The starting design was a nanobody with no reliably modelled position on its target, the protein with UniProt accession O67189. All structures and binding effects described here were computed rather than measured.

Target sequence: METTIFQFQKTFFTKPPKERVFVLHGEEQYLIRTFLSKLKEKYGENYTVLWGDEISEEEFYTALSETSIFGGSKEKAVVIYNFGDFLKKLGRKKKEKERLIKVLRNVKSNYVFIVYDAKLQKQELSSEPLKSVASFGGIVVANRLSKERIKQLVLKKFKEKGINVENDALEYLLQLTGYNLMELKLEVEKLIDYASEKKILTLDEVKRVAFSVSENVNVFEFVDLLLLKDYEKALKVLDSLISFGIHPLQIMKILSSYALKLYTLKRLEEKGEDLNKAMESVGIKNNFLKMKFKSYLKANSKEDLKNLILSLQRIDAFSKLYFQDTVQLLRDFLTSRLEREVVKNTSHGG

Starting nanobody: QLQLVETGGGLVKPGGSLRLSCVVSGFTFSSYEMAWVRQAPGKELEWVSDISRSGDTTYYEDSVKGRFTISTDNAKNTLYLQMSSLKPEDTAVYYCARDDFWLGTPFDYWGQGTQVTVSS

In silico complex, binder last:
């Protein structure tokens, strides 16, 4: 069967299904973790976690068939992380994969939850053993909540505590966390504690107090926005990074590294090099990064990249020679680029 | 022992009104957020409305905003959904659910549901 996590949660804890093996995956990992917390609460000592990268084949199969006699419930909940790594240990041997499928099909007294930390693609779900699990067990997807729903949940939580949050402060918080519910929960709880006496949260206060666990990801988000020429959003992300104590030299280093790699790729393309091979030659091997770099190459000419590199070199030199604030120099650069984009767009219509 | 029991469903003409009730037992009612969730035939579950532990903060899905009112009576351990200006698209099974989205497990317990049919 295939279902959503809300549908599955509705039935599992009231009228458990006959199926015993489930795959949990999806973009909204918060919902998977809250389901597993409820599962752990229900099963107590009969809740078992297996790590596919650490467990032997024999231990895995023993855990799936074993029944506890000491708990209040005789059935167990077996939660498997890193199942992909376990599959790699089995290799491509057809006999071993068929054995795994047979063991999973014949789980009778326990529940088995195979947990993924991302949303699986259709190709992955169509491959064994997951194809067979979809037949005799279930596939449970945790889809992302809408941005509007997440915004309303956050606003409701502040209102429940009697805290008035300014609209721009709320939007900043949502963007800072990327609408990530796990980060939002932590940051909102911190902001509630901060504002417990004042009962008001302004933009400046949220900028000062809120901290994204993904601050390193935010540096890459800034670089992404800049390279895609979204200078207005890039300025907002830059302000966030500085407010949280990210060193401007770290920002400059990452941005300069990307700019140089892109310029090199432009030169290699002019020489007739295959783009995929060229990307690997500059250290870009991940498929996600390759897709991002393709977008950056489309958005920037060789001249754009040369001018960016020169501007970054001038910012670095001016901050060292004239003791000027690197952040202000970078902000001025972005502001100048934003003004040029506005002029370019308005002069086209003529 | 933990029970959520919905009542108040039925057949109603377009433009009519119904009041759904959900009587709760087996937990401290005021310690949890409560929600109404519906499922039309062949459709996925749809979040309709929820209410904070204190009863002071409410949320409504856009299609029901202004027509539906969620409320609680803590003394009676009862959740209500006042529905007015009912439309054929409101036809669904309506469930009450315990919702601790922010602190724990969203929709961890559900009632049996009550059928609402809006038809001429």
């Amino acid at each position: 069967m295939e279902t959503t996590i809300f549908q599955f949660q509705k039935t599992f804890f009231t009228k458990p299904p006959k199926e015993r093996v489930f795959v949990l995956h999806g973009e909204e990992q918060y919902l998977i973790r809250t389901f597993l917390s409820k599962l752990k609460e229900k099963y107590g000592e009969n809740y078992t976690v297996l790590w596919g990268d650490e467990i032997s084949e024999e231990e895995f199969y023993t855990a799936l068939s074993e029944t506890s006699i000491f708990g209040g419930s005789k059935e167990k909940a077996v939660v498997i992380y890193n199942f992909g790594d376990f599959l790699k240990k089995l290799g491509r041997k057809k006999k071993e994969k068929e054995r795994l499928i047979k063991v999973l099909r014949n789980v009778k007294s326990n529940y088995v939850f195979i947990v993924y930390d991302a949303k699986l693609q259709k190709q992955e779900l169509s491959s064994e053993p997951l194809k067979s699990v979809a037949s005799f067990g279930g596939i449970v997807v945790a889809n992302r909540l809408s941005k509007e729903r997440i915004k309303q949940l956050v606003l409701k939580k502040f209102k429940e505590k009697g805290i008035n949050v300014e609209n721009d402060a709320l939007e900043y918080l949502l963007q800072l966390t990327g609408y990530n519910l796990m980060e939002l929960k932590l940051e909102v709880e911190k902001l509630i504690d901060y504002a417990s006496e004042k009962k008001i949260l302004t933009l400046d206060e949220v900028k000062r107090v809120a901290f994204s666990v993904s601050e390193n990801v935010n540096v890459f988000e800034f670089v992404d926005l800049l390279l895609l020429k979204d200078y207005e959003k890039a300025l907002k992300v830059l302000d966030s990074l500085i407010s949280f104590g990210i060193h401007p030299l770290q920002i400059m280093k990452i941005l300069s590294s990307y700019a140089l790699k892109l310029y090199t790729l432009k030169r290699l393309e002019e020489k007739g090099e295959d783009l995929n091979k060229a990307m690997e030659s500059v250290g870009i091997k991940n498929n996600f990064l390759k897709m991002k770099f393709k977008s950056y190459l489309k958005a920037n000419s060789k001249e754009d990249l040369k001018n960016l590199i020169l501007s970054l070199q001038r910012i670095d030199a001016f901050s060292k020679l004239y003791f000027q604030d690197t952040v202000q120099l970078l902000r001025d650069f972005l502001t100048s680029r934003l003004e040029r984009e506005v002029v370019k767009n308005t002069s086209h219509g003529g | 022992q933990l029970q959520l029991v919905e009542t108040g469903g039925g057949l109603v003409k377009p433009g009519g009104s119904l009041r759904l009730s959900c009587v709760v037992s087996g937990f401290t009612f005021s310690s949890y957020e409560m929600a109404w969730v519906r499922q039309a035939p062949g459709k996925e579950l749809e979040w309709v409305s929820d209410i904070s532990r204190s009863g002071d903060t409410t949320y409504y899905e856009d299609s029901v905003k202004g027509r539906f009112t969620i409320s609680t009576d803590n003394a009676k351990n009862t959740l209500y959904l006042q529905m007015s200006s009912l439309k054929p698209e409101d036809t669904a099974v309506y469930y009450c659910a315990r919702d601790d989205f922010w602190l724990g497990t969203p929709f961890d317990y559900w009632g049996q549901g009550t059928q609402v049919t809006v038809s001429s």

Residues were numbered sequentially along each chain, not by an antibody scheme, and every mutation was in the binder.

## Candidate 1: W102F and G104N

W102F and G104N altered two CDR3 residues that had no assignable contacts. The pair was predicted to be neutral, leaving the nanobody just as poorly placed, and the starting design remained the running best.

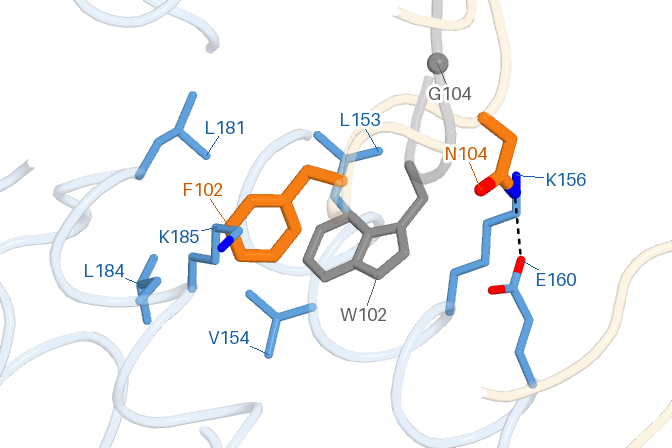
W102F and G104N, with old side chains gray, new ones orange and target residues, including L153 and L181, blue. Only one of the repeated predictions is pictured each time, with dashes for its possible hydrogen bonds; the discussion ignores those that don't recur across predictions.

## Candidate 2: L103H and T105I

L103H and T105I changed the neighbouring CDR3 positions, likewise without defined partners. The modelled interface improved greatly, and both were kept. The nanobody now had a credible position, with I105 against target K38 and H103 grazing target K157, although neither mutation could be credited alone.

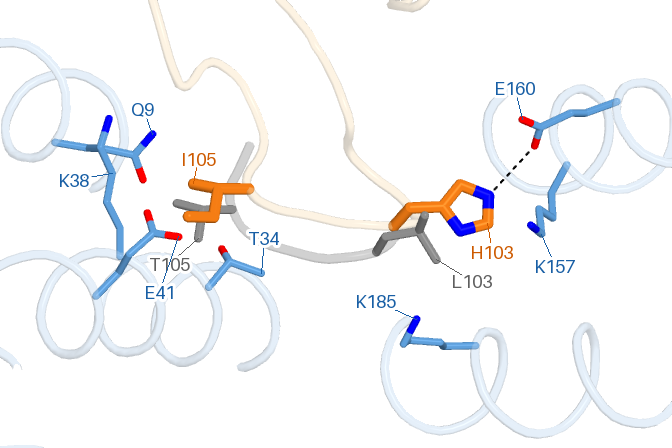
L103H and T105I with target residues including K38 and K157.

## Candidate 3: H103Y

H103Y replaced the histidine that grazed target K157. Predicted binding was stronger, making this the running best. The tyrosine hydrogen-bonded to K157 and lay against it, probably because its longer side chain reached the lysine more easily.

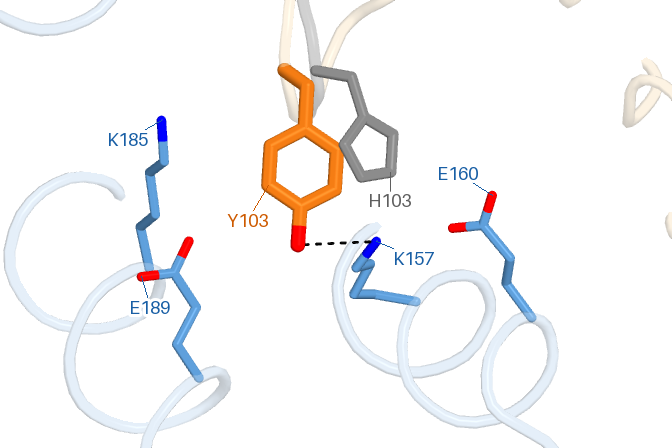
H103Y beside target K157, E160, K185 and E189.

## Candidate 4: R53Y

In CDR2, R53Y replaced an arginine salt-bridged to target E160. The mutation was predicted to be deleterious and was dropped. Tyrosine rested on E160 and hydrogen-bonded to its backbone, apparently a poor substitute for charge pairing. Framework contacts with target T4 and F6 also disappeared.

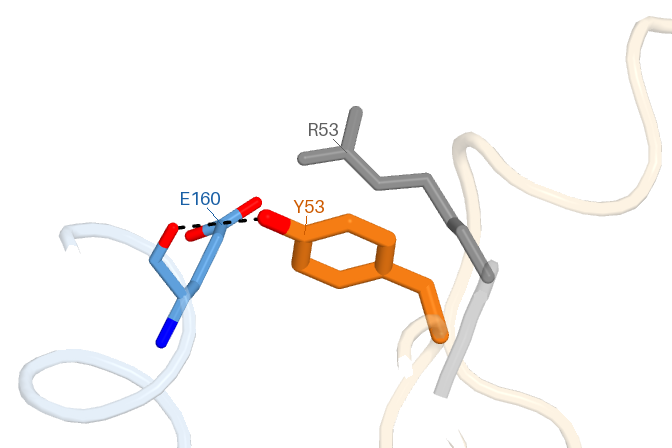
R53Y beside target E160.

## Candidate 5: D56Q, Y59N and P106N

D56Q, Y59N and P106N came together. D56 had brushed target K159, Y59 had lain against target R149 and Q152, and P106 had contacted target F6, Q9 and T34. The modelled interface deteriorated sharply, and candidate 3 stood. No dependable placement remained, plausibly because small, polar asparagines could not replace the packing of the two rings.

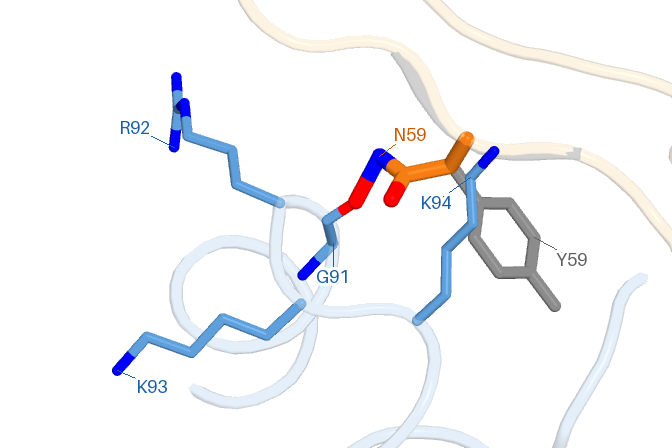
Y59N, with the old binder laid onto the new pose, near target G91, R92, K93 and K94.

## Candidate 6: D56E, E61A and Y103E

D56E lengthened the residue brushing target K159, E61A changed a framework residue without lasting contacts, and Y103E replaced the tyrosine on target K157. Predicted binding was much stronger, and all three were carried forward.

E103 formed a salt bridge with K157, despite the nearby negative charge of target E189, while E56 and A61 had no stable partners. Binder W102 left target V188 for L181 and hydrogen-bonded to the backbone of target L153. This reseating may have mattered as much as the new charge.

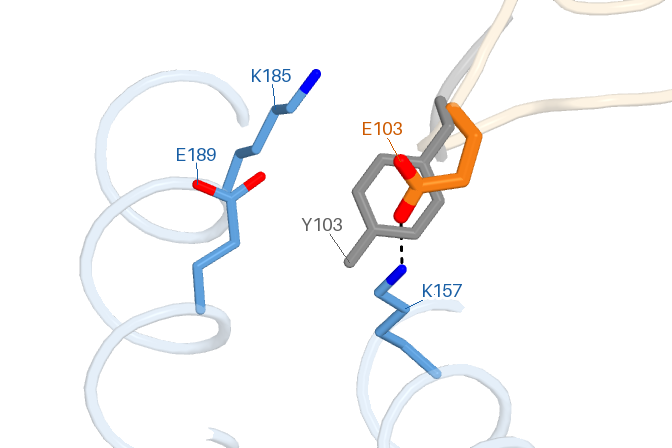
Y103E among target K157, K185 and E189.

## Candidate 7: S52T and I105T

S52T enlarged a CDR2 serine lacking steady contacts, and I105T replaced the isoleucine on target K38. Predicted binding was weaker, so candidate 6 remained the running best. T52 met target K156, while T105 retained K38 and hydrogen-bonded to the backbone of target T34. These contacts did not explain the decline.

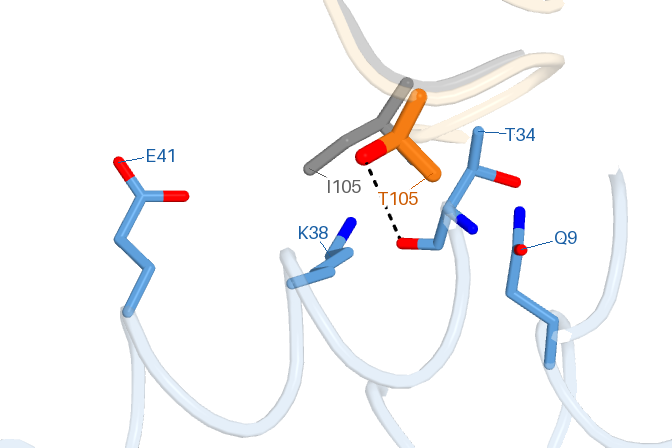
I105T with target Q9, T34, K38 and E41.

## Candidate 8: T57Y

T57Y placed an aromatic ring where a CDR2 threonine skimmed target K159. It was predicted to be roughly neutral and was not retained. The tyrosine also only skimmed K159, suggesting that its extra surface went unused.

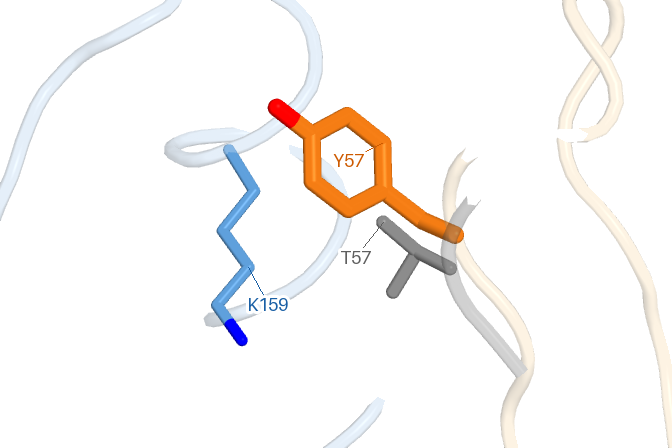
T57Y beside target K159.

## Candidate 9: S52T, T57Y and D100T

S52T and T57Y were combined with D100T in CDR3. Of the old residues, only T57 had lightly touched the target, at K159. The modelled interface improved, and this became the running best.

Y57 now lay against K159 and T52 against target E160, which also gained a hydrogen bond from the backbone of binder R53. T100 had no stable partner, and binder E103 lost its salt bridge. The mutations may have jointly settled CDR2 against the target helix.

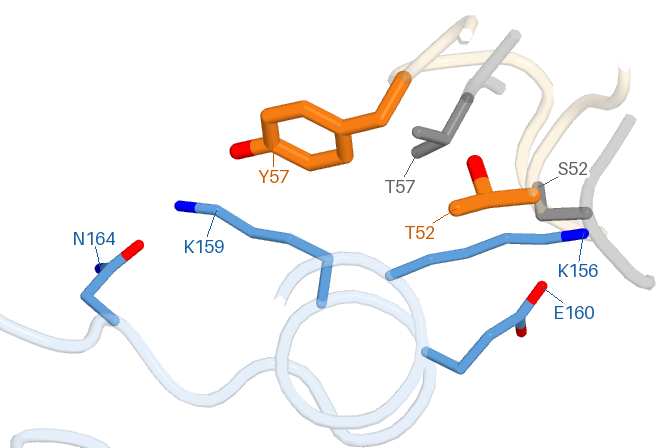
S52T and T57Y with target K156, K159, E160 and N164.

## Candidate 10: T52S and Y57T

T52S and Y57T reverted the residues resting on target E160 and K159, leaving T100 in place. The pair was predicted to be deleterious and was discarded. Both smaller side chains made only glancing contact, and binder R53 lost its backbone hydrogen bond to E160. D100T alone thus appeared insufficient for the preceding gain.

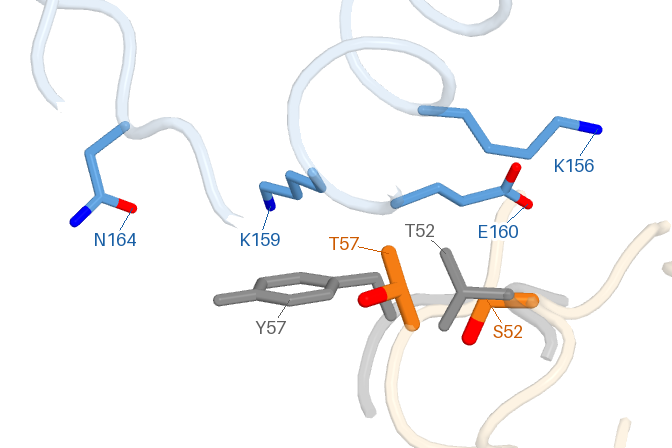
T52S and Y57T with target K156, K159, E160 and N164.

## Candidate 11: T52S, T100D and I105R

T52S, T100D and I105R replaced, respectively, the threonine on target E160, an unpartnered threonine and the isoleucine against target Q9, F13 and K38. Predicted binding was far weaker, and candidate 9 stood.

None of the new residues held a contact. Since this sequence differed from candidate 8 only by I105R, arginine was the likeliest cause of so large a decline, perhaps because its long, positive side chain fitted poorly beside F13 and K38.

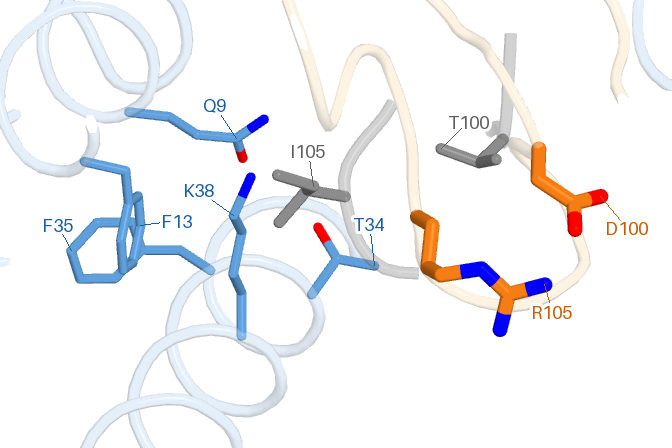
I105R and T100D with target residues including Q9, F13 and K38.

## Candidate 12: I105T

I105T alone replaced the isoleucine contacting target Q9, F13 and K38. The modelled interface was about as good as before, and the running best kept isoleucine. Threonine lost F13 but hydrogen-bonded to the backbone of target T34, an apparently even exchange of nonpolar for polar contact.

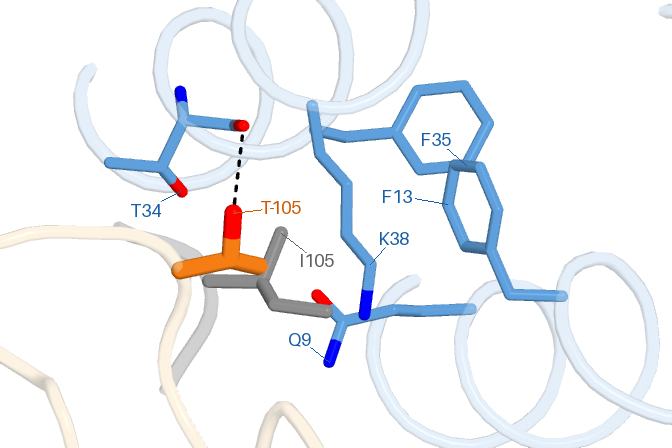
I105T among target Q9, F13, T34, F35 and K38.

## Candidate 13: Y59Q, I105T and F107W

Y59Q and F107W accompanied I105T. Y59 had spanned target Q152, L155 and K156, F107 had rested on target F6, and I105 had met target Q9, F13 and K38. The modelled interface deteriorated, and none was kept.

W107 retained F6 and T105 touched target T34 and K38, but Q59 engaged only Q152. With I105T neutral alone, lost tyrosine packing was a plausible cause, though the bulkier tryptophan could have contributed.

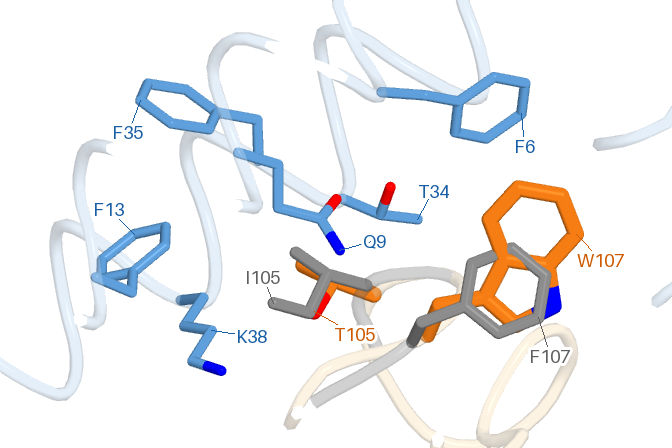
I105T and F107W with target residues including F6, Q9, T34 and K38.

## Candidate 14: E33T

In CDR1, E33T removed a glutamate salt-bridged to target K156 but close to the like-charged target E160. Predicted binding was essentially unchanged, and E33 stayed. Threonine touched K156 and hydrogen-bonded to E160, so relief from repulsion may have offset the lost salt bridge.

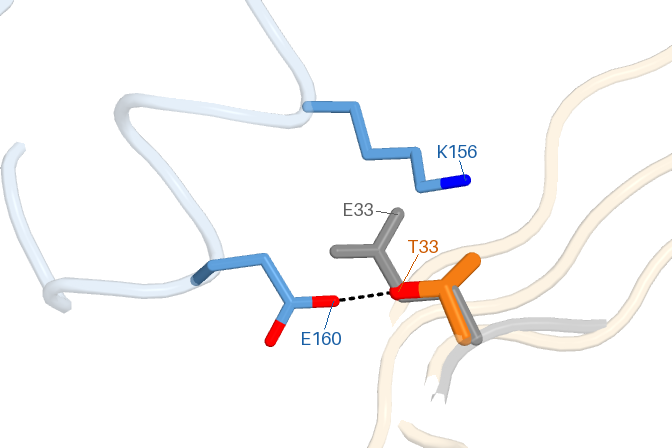
E33T beside target K156 and E160.

## What the predictions favoured

Candidate 9 was the best design overall, with a confidently modelled interface and far stronger predicted binding than the start. It carried S52T, D56E, T57Y, E61A, D100T, L103E and T105I.

Final nanobody: QLQLVETGGGLVKPGGSLRLSCVVSGFTFSSYEMAWVRQAPGKELEWVSDITRSGEYTYYADSVKGRFTISTDNAKNTLYLQMSSLKPEDTAVYYCARDTFWEGIPFDYWGQGTQVTVSS

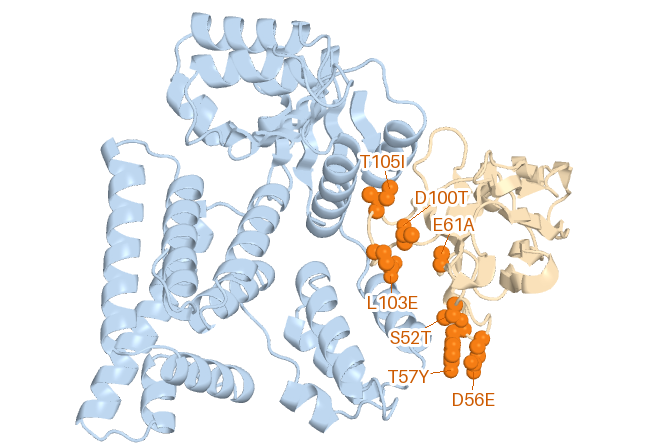
The final complex, with the target pale blue, the binder pale orange and side chains differing from the start as orange spheres.

The favoured interface set aromatic CDR3 residues against a hydrophobic target patch: binder F101 contacted Y30, L145, L153 and L181, and binder W102 shared L153 and L181. Binder P106 and F107 covered target F6, while the framework leaned on target T4, Q7 and K10. Most of these contacts were never tested individually.

Along the charged target helix, the predictions favoured complementary charges together with packing. Binder D50 and D99 paired with target K156, and binder R53 with target E160, while binder T52, Y57 and Y59 lay against the helix's long side chains. Binder position 105 accepted isoleucine or, in the final background, threonine, and position 33 accepted glutamate or threonine. A salt bridge from position 103 appeared dispensable.

The predictions argued against tyrosine at binder position 53, arginine at 105, shrinking 52 and 57 together, and combinations that replaced Y59 with a smaller polar residue.